# Substitutions in a nanobody against a Phytoplasma DUF2963 protein

The target was a DUF2963 domain-containing protein from Phytoplasma, or possibly one domain of it. The site lay mainly on beta strands and their adjoining loops, a surface mixing aromatic and acidic side chains.

Target sequence: MTKKIMYKADDKTIDFIVEYNDKGQRIKEIDYKPDGKTIHYISEFNDKGQKIKEITYYPNGKTIHYISEFNDKGQMIKEIFYCIDGETIDCIEEFNDKGRIIKKIIYRYENKN

Starting nanobody: QVQLQESGGGLVQPGGSLRLSCAASGSGFRRYSMGWYRQAPGKQREQVATISVDGSTNYADSVKGRFTISRDNAKNTVYLQMNSLKPEDTAVYYCNANQKGYYDPDYNSWGQGTQVTVSS

The two are predicted to dock like this:
């Protein structure tokens, strides 16, 4: 298990952090916002180098905004959206192999009247 | 991919009010920062108001205190309440959805626009 910190051109600001397995394949990546301190998203990869999951945070960098799941062809199959607390599920969407939504469950409704 | 359709434009007298709506179809509305832009004849398109995924808003100085942006994630809709309208607010108003939190042509979706005309 090897971890590497990648910096922006200034050699000070973190761009992303990558984790590799013992075969040198990328298994995880932490991507930061331009400040190099606030997490934007975390990606997970299978042993073929394909993204299988991505966790995206709200602007605060602390609470989960949504989780995306991908199949072994790189196509999104599911997204789970959270409320600002990062714990309460707001909505779940599922997709077919053409990228079209096939299921949507809304857990929270907003009253805008 | 998200598709956007504006409505609510029209002709109104100075001092009047209009409410614009932007209905979004497609997936992932909750991930987008949403915005309203406008373009008057002979001018470049300008930002009017934006609303982020966490609900935070920004307004052009020329509309602060008069316009209010809001969103309803359950209805996939963003609104612009326009009060105290002036002739200089006359423009085509466009809805925008941005997936990255900054402008990028490959990650922006635009509506077709709705005309707002403020004339005495």

All structures and binding outcomes here were computed rather than measured. Each step altered the template, meaning the best design so far, and was judged against it. Numbering runs sequentially along each chain, without an antibody scheme.

## 1. Gly28 to Ser and Arg30 to Gly

In CDR1, Gly28 and Arg30 made backbone hydrogen bonds to target Glu93 and His65, respectively. Arg30 also lay against target Phe81, Asp90 and Cys91, forming a salt bridge with Asp90 despite the nearby positive Lys104. The pair was predicted to be severely damaging. No reliable pose emerged, and neither substitution could be blamed alone.

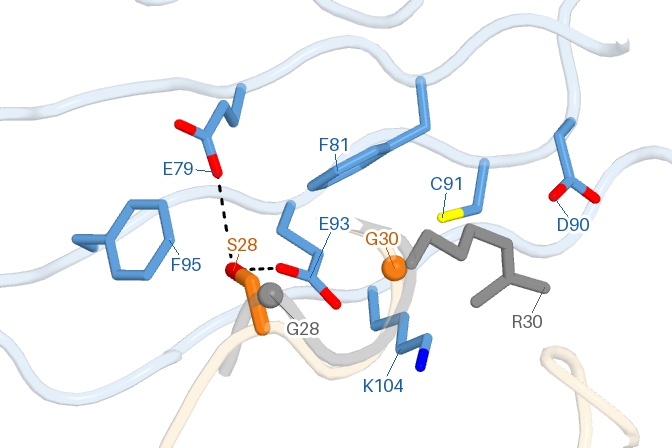
Gly28 to Ser and Arg30 to Gly (old side chains gray, new orange), with target Phe81, Asp90 and Glu93 in blue. In every panel, a dashed line is a polar contact in that particular model; the text follows the consensus of the predictions, so the two can differ.

## 2. Gly28 to Phe and Val53 to Thr

Gly28 bonded to target Glu93, while Val53 in CDR2 rested on target Tyr58, Pro59 and His65. Replacing both was predicted to be highly damaging. The nanobody could not be placed with confidence, leaving added bulk at 28 and added polarity at 53 as possible causes.

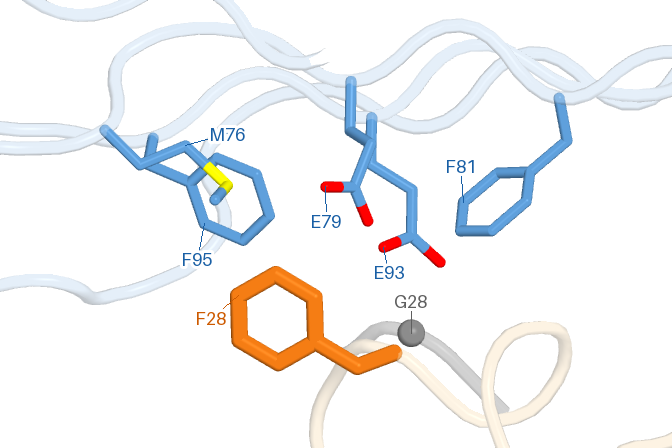
Gly28 to Phe, near target Phe81, Glu93 and Phe95.

## 3. Arg30 to Tyr

This step changed only Arg30, the partner of target Asp90. The prediction was strongly damaging, with no dependable pose. An aromatic ring probably could not replace arginine's charge and flexible reach.

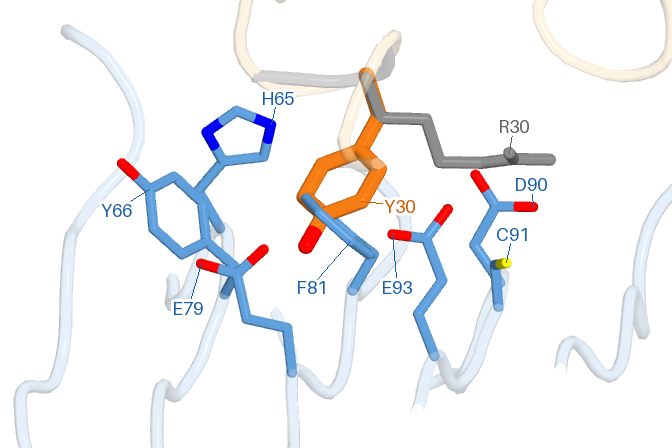
Arg30 to Tyr, overlaid on the template's pose beside target Phe81, Asp90 and Cys91.

## 4. Arg31 to Lys and Tyr103 to His

Arg31 in CDR1 touched target Tyr66 and formed a salt bridge with Glu79, whereas Tyr103 in CDR3 had no consistent partner. Together, the substitutions were predicted to be advantageous, and both entered the template.

Lys31 kept arginine's contacts and added target Phe81. His103 hydrogen-bonded to target Asp15 and Asp31, also packing against the latter. Elsewhere, binder Gln99 gained a hydrogen bond to target Tyr66, and binder Ala74 left target Tyr109. Either substitution, or both, may have supplied the benefit.

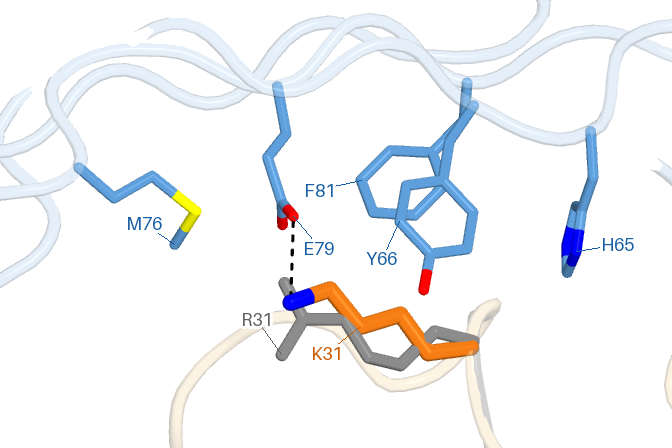
Arg31 to Lys, with target Tyr66, Glu79 and Phe81.

## 5. Gly28 to Ser

Gly28, with its backbone bond to target Glu93, was now replaced alone. This was predicted to be damaging. Ser28 only grazed target Glu79 and Glu93, and binder Ser27 came away from target Phe95. Glycine's small size or backbone freedom probably let the loop sit close.

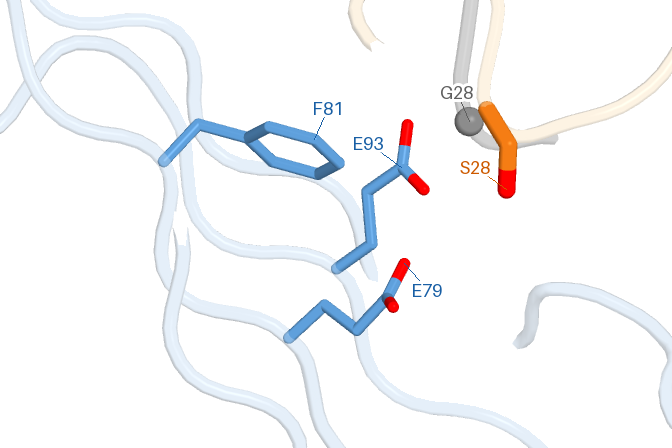
Gly28 to Ser, beside target Glu79, Phe81 and Glu93.

## 6. Tyr102 to Gln

Tyr102 in CDR3 lay against target Lys33, Pro34 and His40. Glutamine was predicted to be advantageous here and was carried forward.

Gln102 packed against target His40 and Tyr41, made a backbone hydrogen bond to Tyr41, and hydrogen-bonded to target Glu54, Thr56 and Tyr66. Binder Gly101 gained a backbone bond to target His40, although binder His103 lost target Asp31. A slim amide that both donates and accepts hydrogen bonds likely suited this polar patch better than a ring.

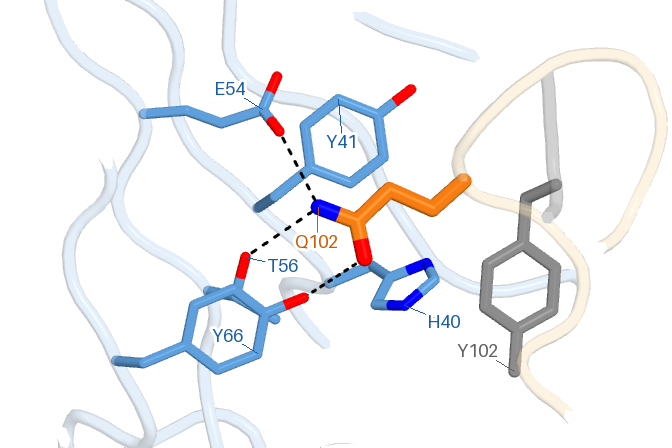
Tyr102 to Gln, with the old binder overlaid on the new pose, among target His40, Tyr41, Glu54, Thr56 and Tyr66.

## 7. Arg30 to Thr

Arg30, stretched across target Phe81, Asp90 and Cys91, gave way to a short polar residue. The predicted effect was severely damaging. No trustworthy pose remained, plausibly because threonine offered neither length nor charge.

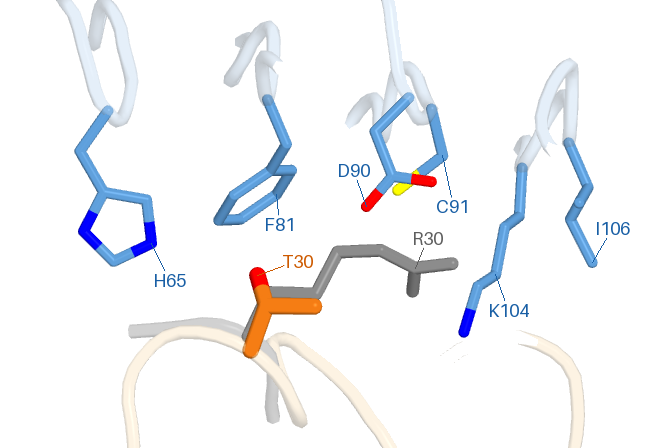
Arg30 to Thr, facing target Phe81, Asp90 and Cys91.

## 8. Arg30 to Leu

A hydrophobic side chain took the place of Arg30, which paired with target Asp90. This too was predicted to be highly damaging. Leu30 retained the backbone bond to target His65 and the packing with Phe81 and Cys91, while binder Ser27 picked up target Ile101. The Asp90 contact disappeared, suggesting that packing could not compensate for the salt bridge.

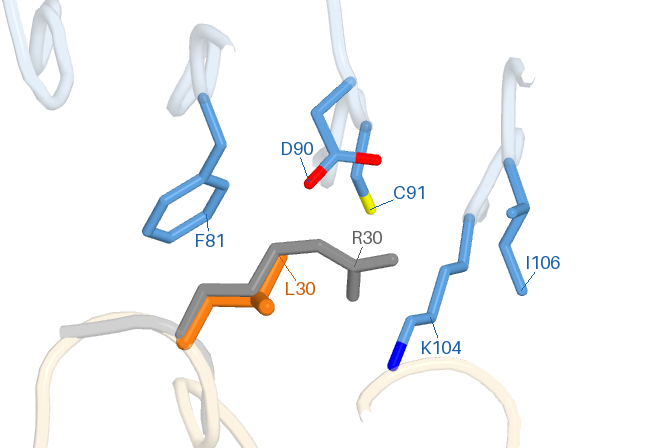
Arg30 to Leu, with target Phe81, Asp90 and Cys91.

## 9. Ser27 to Asp and Gly101 to Asp

Ser27 in CDR1 rested on target Phe95, and Gly101 in CDR3 had a backbone bond to target His40. The two aspartates were predicted to be strongly damaging.

Asp27 touched target Ile101 instead, and Asp101 scarcely reached His40. Binder Gly28 and Gln99 lost their hydrogen bonds, and binder His103 replaced Gln102 in packing against target Tyr41. With both loops disturbed, this step could not apportion the cost.

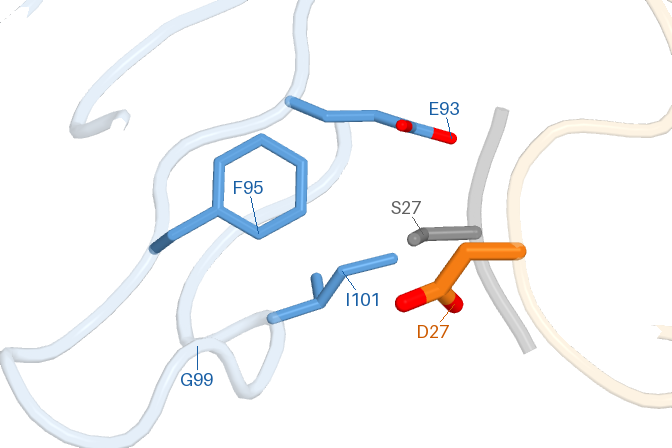
Ser27 to Asp, near target Glu93, Phe95 and Ile101.

## 10. Ser27 to Asp

Here only Ser27, the neighbor of target Phe95, changed. Even alone, the substitution was predicted to be strongly damaging. Asp27 again moved to target Ile101, and binder Gly28 and Gly101 lost their backbone bonds, though binder His103 gained target Tyr41 and Lys51. Repulsion from target Glu93 may have displaced CDR1.

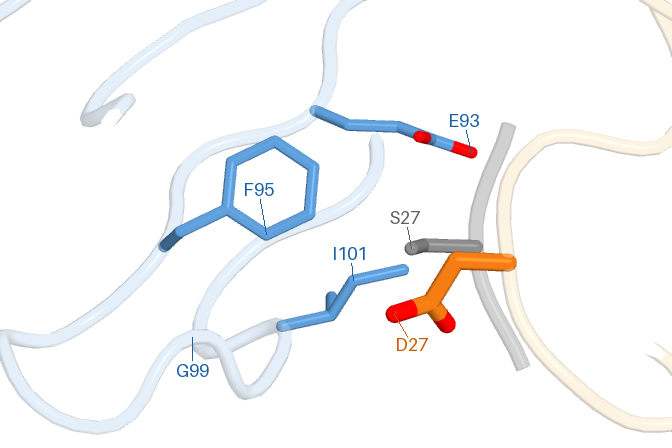
Ser27 to Asp, alongside target Glu93, Phe95, Gly99 and Ile101.

## 11. Ser27 to Met and Gly101 to Gln

Longer, neutral residues replaced Ser27 and Gly101, which contacted target Phe95 and His40, respectively. The combination was predicted to be damaging.

Met27 reached target Phe95 and Ile101, but Gln101 found no lasting contact. The pose shifted, and binder Gln102 traded its bonds to target Glu54 and Thr56 for bonds to His40 and the Tyr32 backbone. Extra bulk at either position could have caused this.

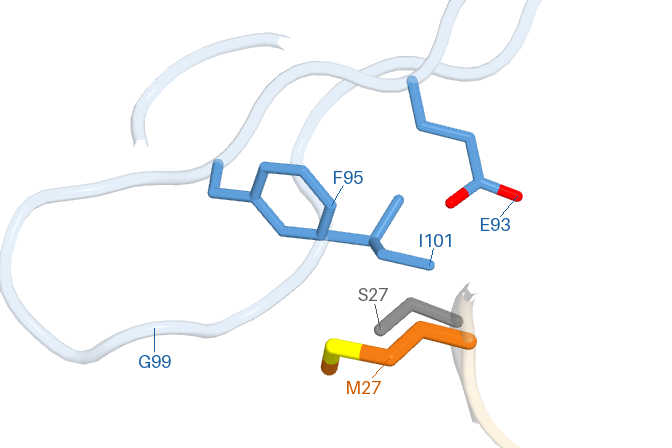
Ser27 to Met, beside target Phe95 and Ile101.

## 12. Ser27 to Trp

A large aromatic residue replaced Ser27 next to target Phe95. The prediction came out as damaging. Trp27 contacted target Met76 and Phe95, yet binder Gln102 lost its packing with target Tyr41 and its bonds to Glu54 and Thr56. Bulk in CDR1 apparently disturbed the fit of CDR3.

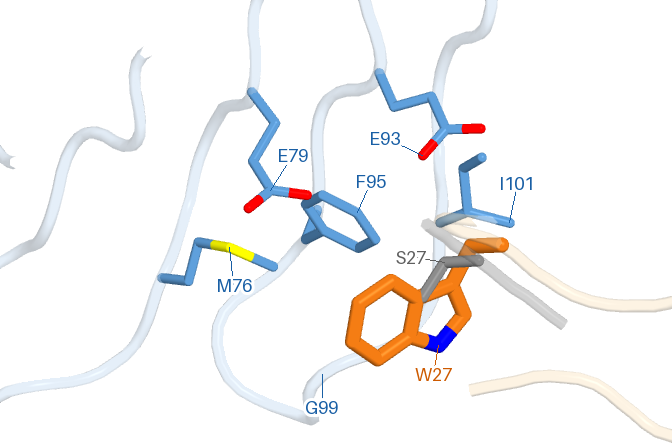
Ser27 to Trp, with target Met76, Glu93 and Phe95.

## 13. Lys31 to Glu and Asp54 to Glu

Lys31 lay on target Tyr66 and Phe81 and paired with Glu79, while Asp54 in CDR2 touched target Pro59. Changing both was predicted to be severely damaging, and the binding geometry became uncertain. Reversing the charge opposite Glu79 was a likely cause, although it was not tested alone.

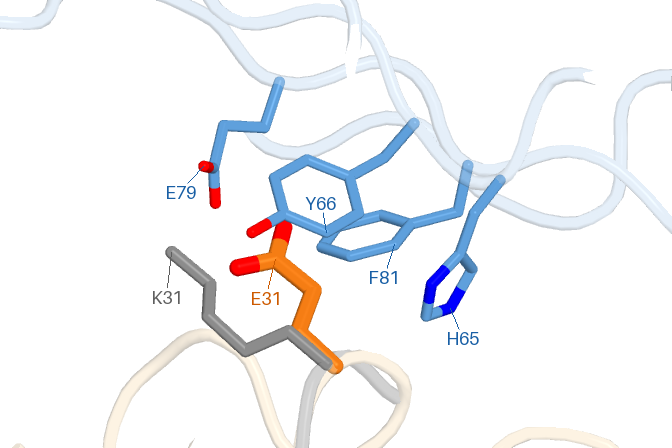
Lys31 to Glu, superimposed on the template's pose near target Tyr66, Glu79 and Phe81.

## 14. Ser52 to Thr

Ser52 in CDR2 made no persistent target contact. Threonine was predicted to be tolerated, with essentially no change, so the template kept serine. Thr52 also lacked a steady partner, presumably making its extra methyl group unimportant.

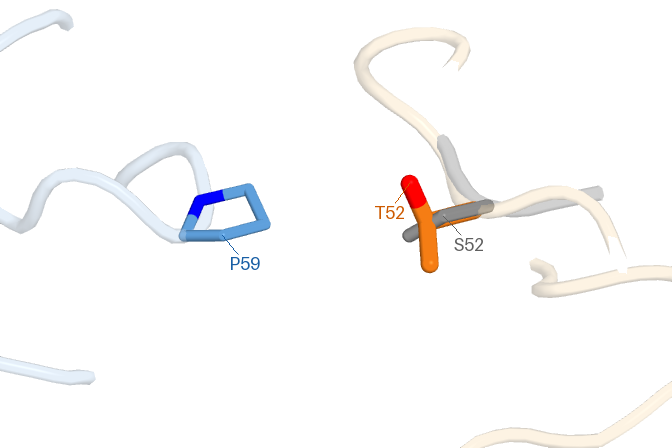
Ser52 to Thr, shown with target Pro59.

## 15. Arg30 to Gly and Gly101 to Ala

Arg30 supplied the salt bridge to target Asp90, and Gly101 the backbone bond to target His40. Their joint replacement was predicted to be highly damaging. Gly30 kept only the backbone bond to target His65, Ala101 had no stable contact, and binder Asp54 moved from target Pro59 to Tyr58. Given the earlier steps, losing arginine probably sufficed, leaving alanine's effect unresolved.

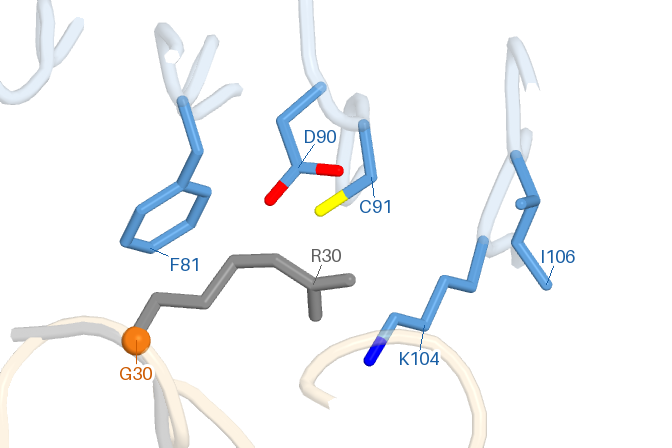
Arg30 to Gly, opposite target Phe81, Asp90 and Cys91.

## 16. Gln102 to Gly

Gln102 engaged target His40, Tyr41, Glu54, Thr56 and Tyr66. Removing its side chain was predicted to be severely damaging. Gly102 merely brushed Tyr41, supporting the idea that glutamine's hydrogen bonds and packing anchored CDR3.

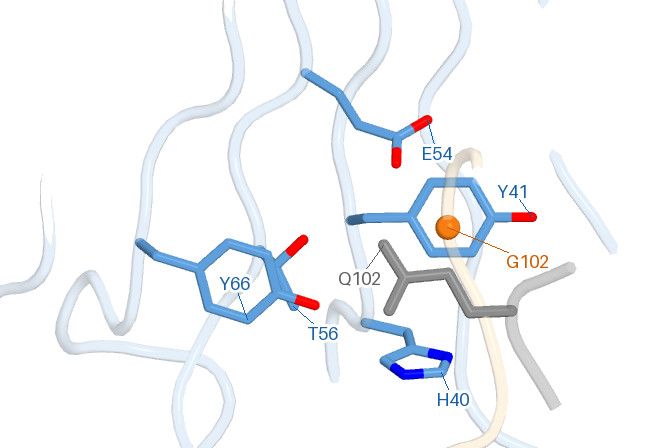
Gln102 to Gly, among target His40, Tyr41, Glu54, Thr56 and Tyr66.

## 17. Asp54 to Tyr

Binder Asp54 sat against Pro59 in a target loop. Tyrosine here was predicted to be strongly damaging. Tyr54 covered target Tyr58, Pro59 and Ile84, and binder His103 gained target Tyr41, but binder Gly101 lost its bond to target His40. These contacts did not readily explain so large a penalty.

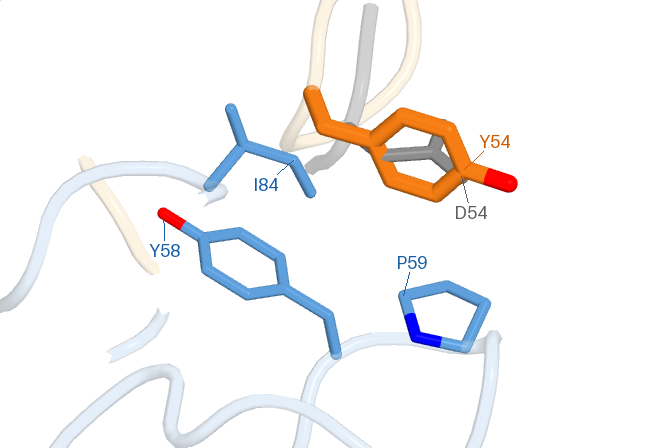
Asp54 to Tyr, with target Tyr58, Pro59 and Ile84.

## The resulting design and the target's preferences

The best design came from step 6 and carried Arg31 to Lys, Tyr102 to Gln and Tyr103 to His. It was predicted to be far better than the start, with a confidently modelled interface.

Final sequence: QVQLQESGGGLVQPGGSLRLSCAASGSGFRKYSMGWYRQAPGKQREQVATISVDGSTNYADSVKGRFTISRDNAKNTVYLQMNSLKPEDTAVYYCNANQKGQHDPDYNSWGQGTQVTVSS

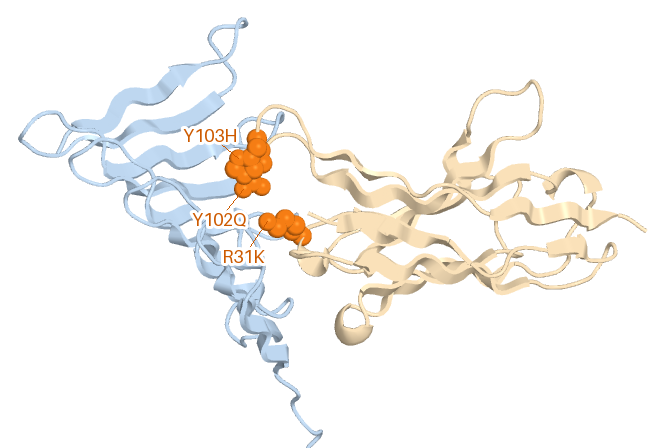
The whole final complex, with the target pale blue, the binder pale orange and the substituted side chains as orange spheres.

In CDR1, the predictions favored long, positive side chains that crossed aromatic rings to reach acids: Arg30 for target Asp90 and Lys31 for target Glu79. In CDR3, they favored Gln102's amide against target Glu54, Thr56 and Tyr66, accompanied by hydrogen bonds from binder Gln99 to Tyr66 and binder His103 to Glu54.

Around these anchors, they favored keeping the binder's small Ser27 and Gly28, and Asp54 over tyrosine. Binder Gly101 and Val53 also seemed worth retaining, though neither was changed alone. They argued against neutral residues at binder position 30, acid or bulk at 27, and probably acid at 31. Large rings at 27 or 54 added local contacts, but each cost CDR3 hydrogen bonds and weakened predicted binding.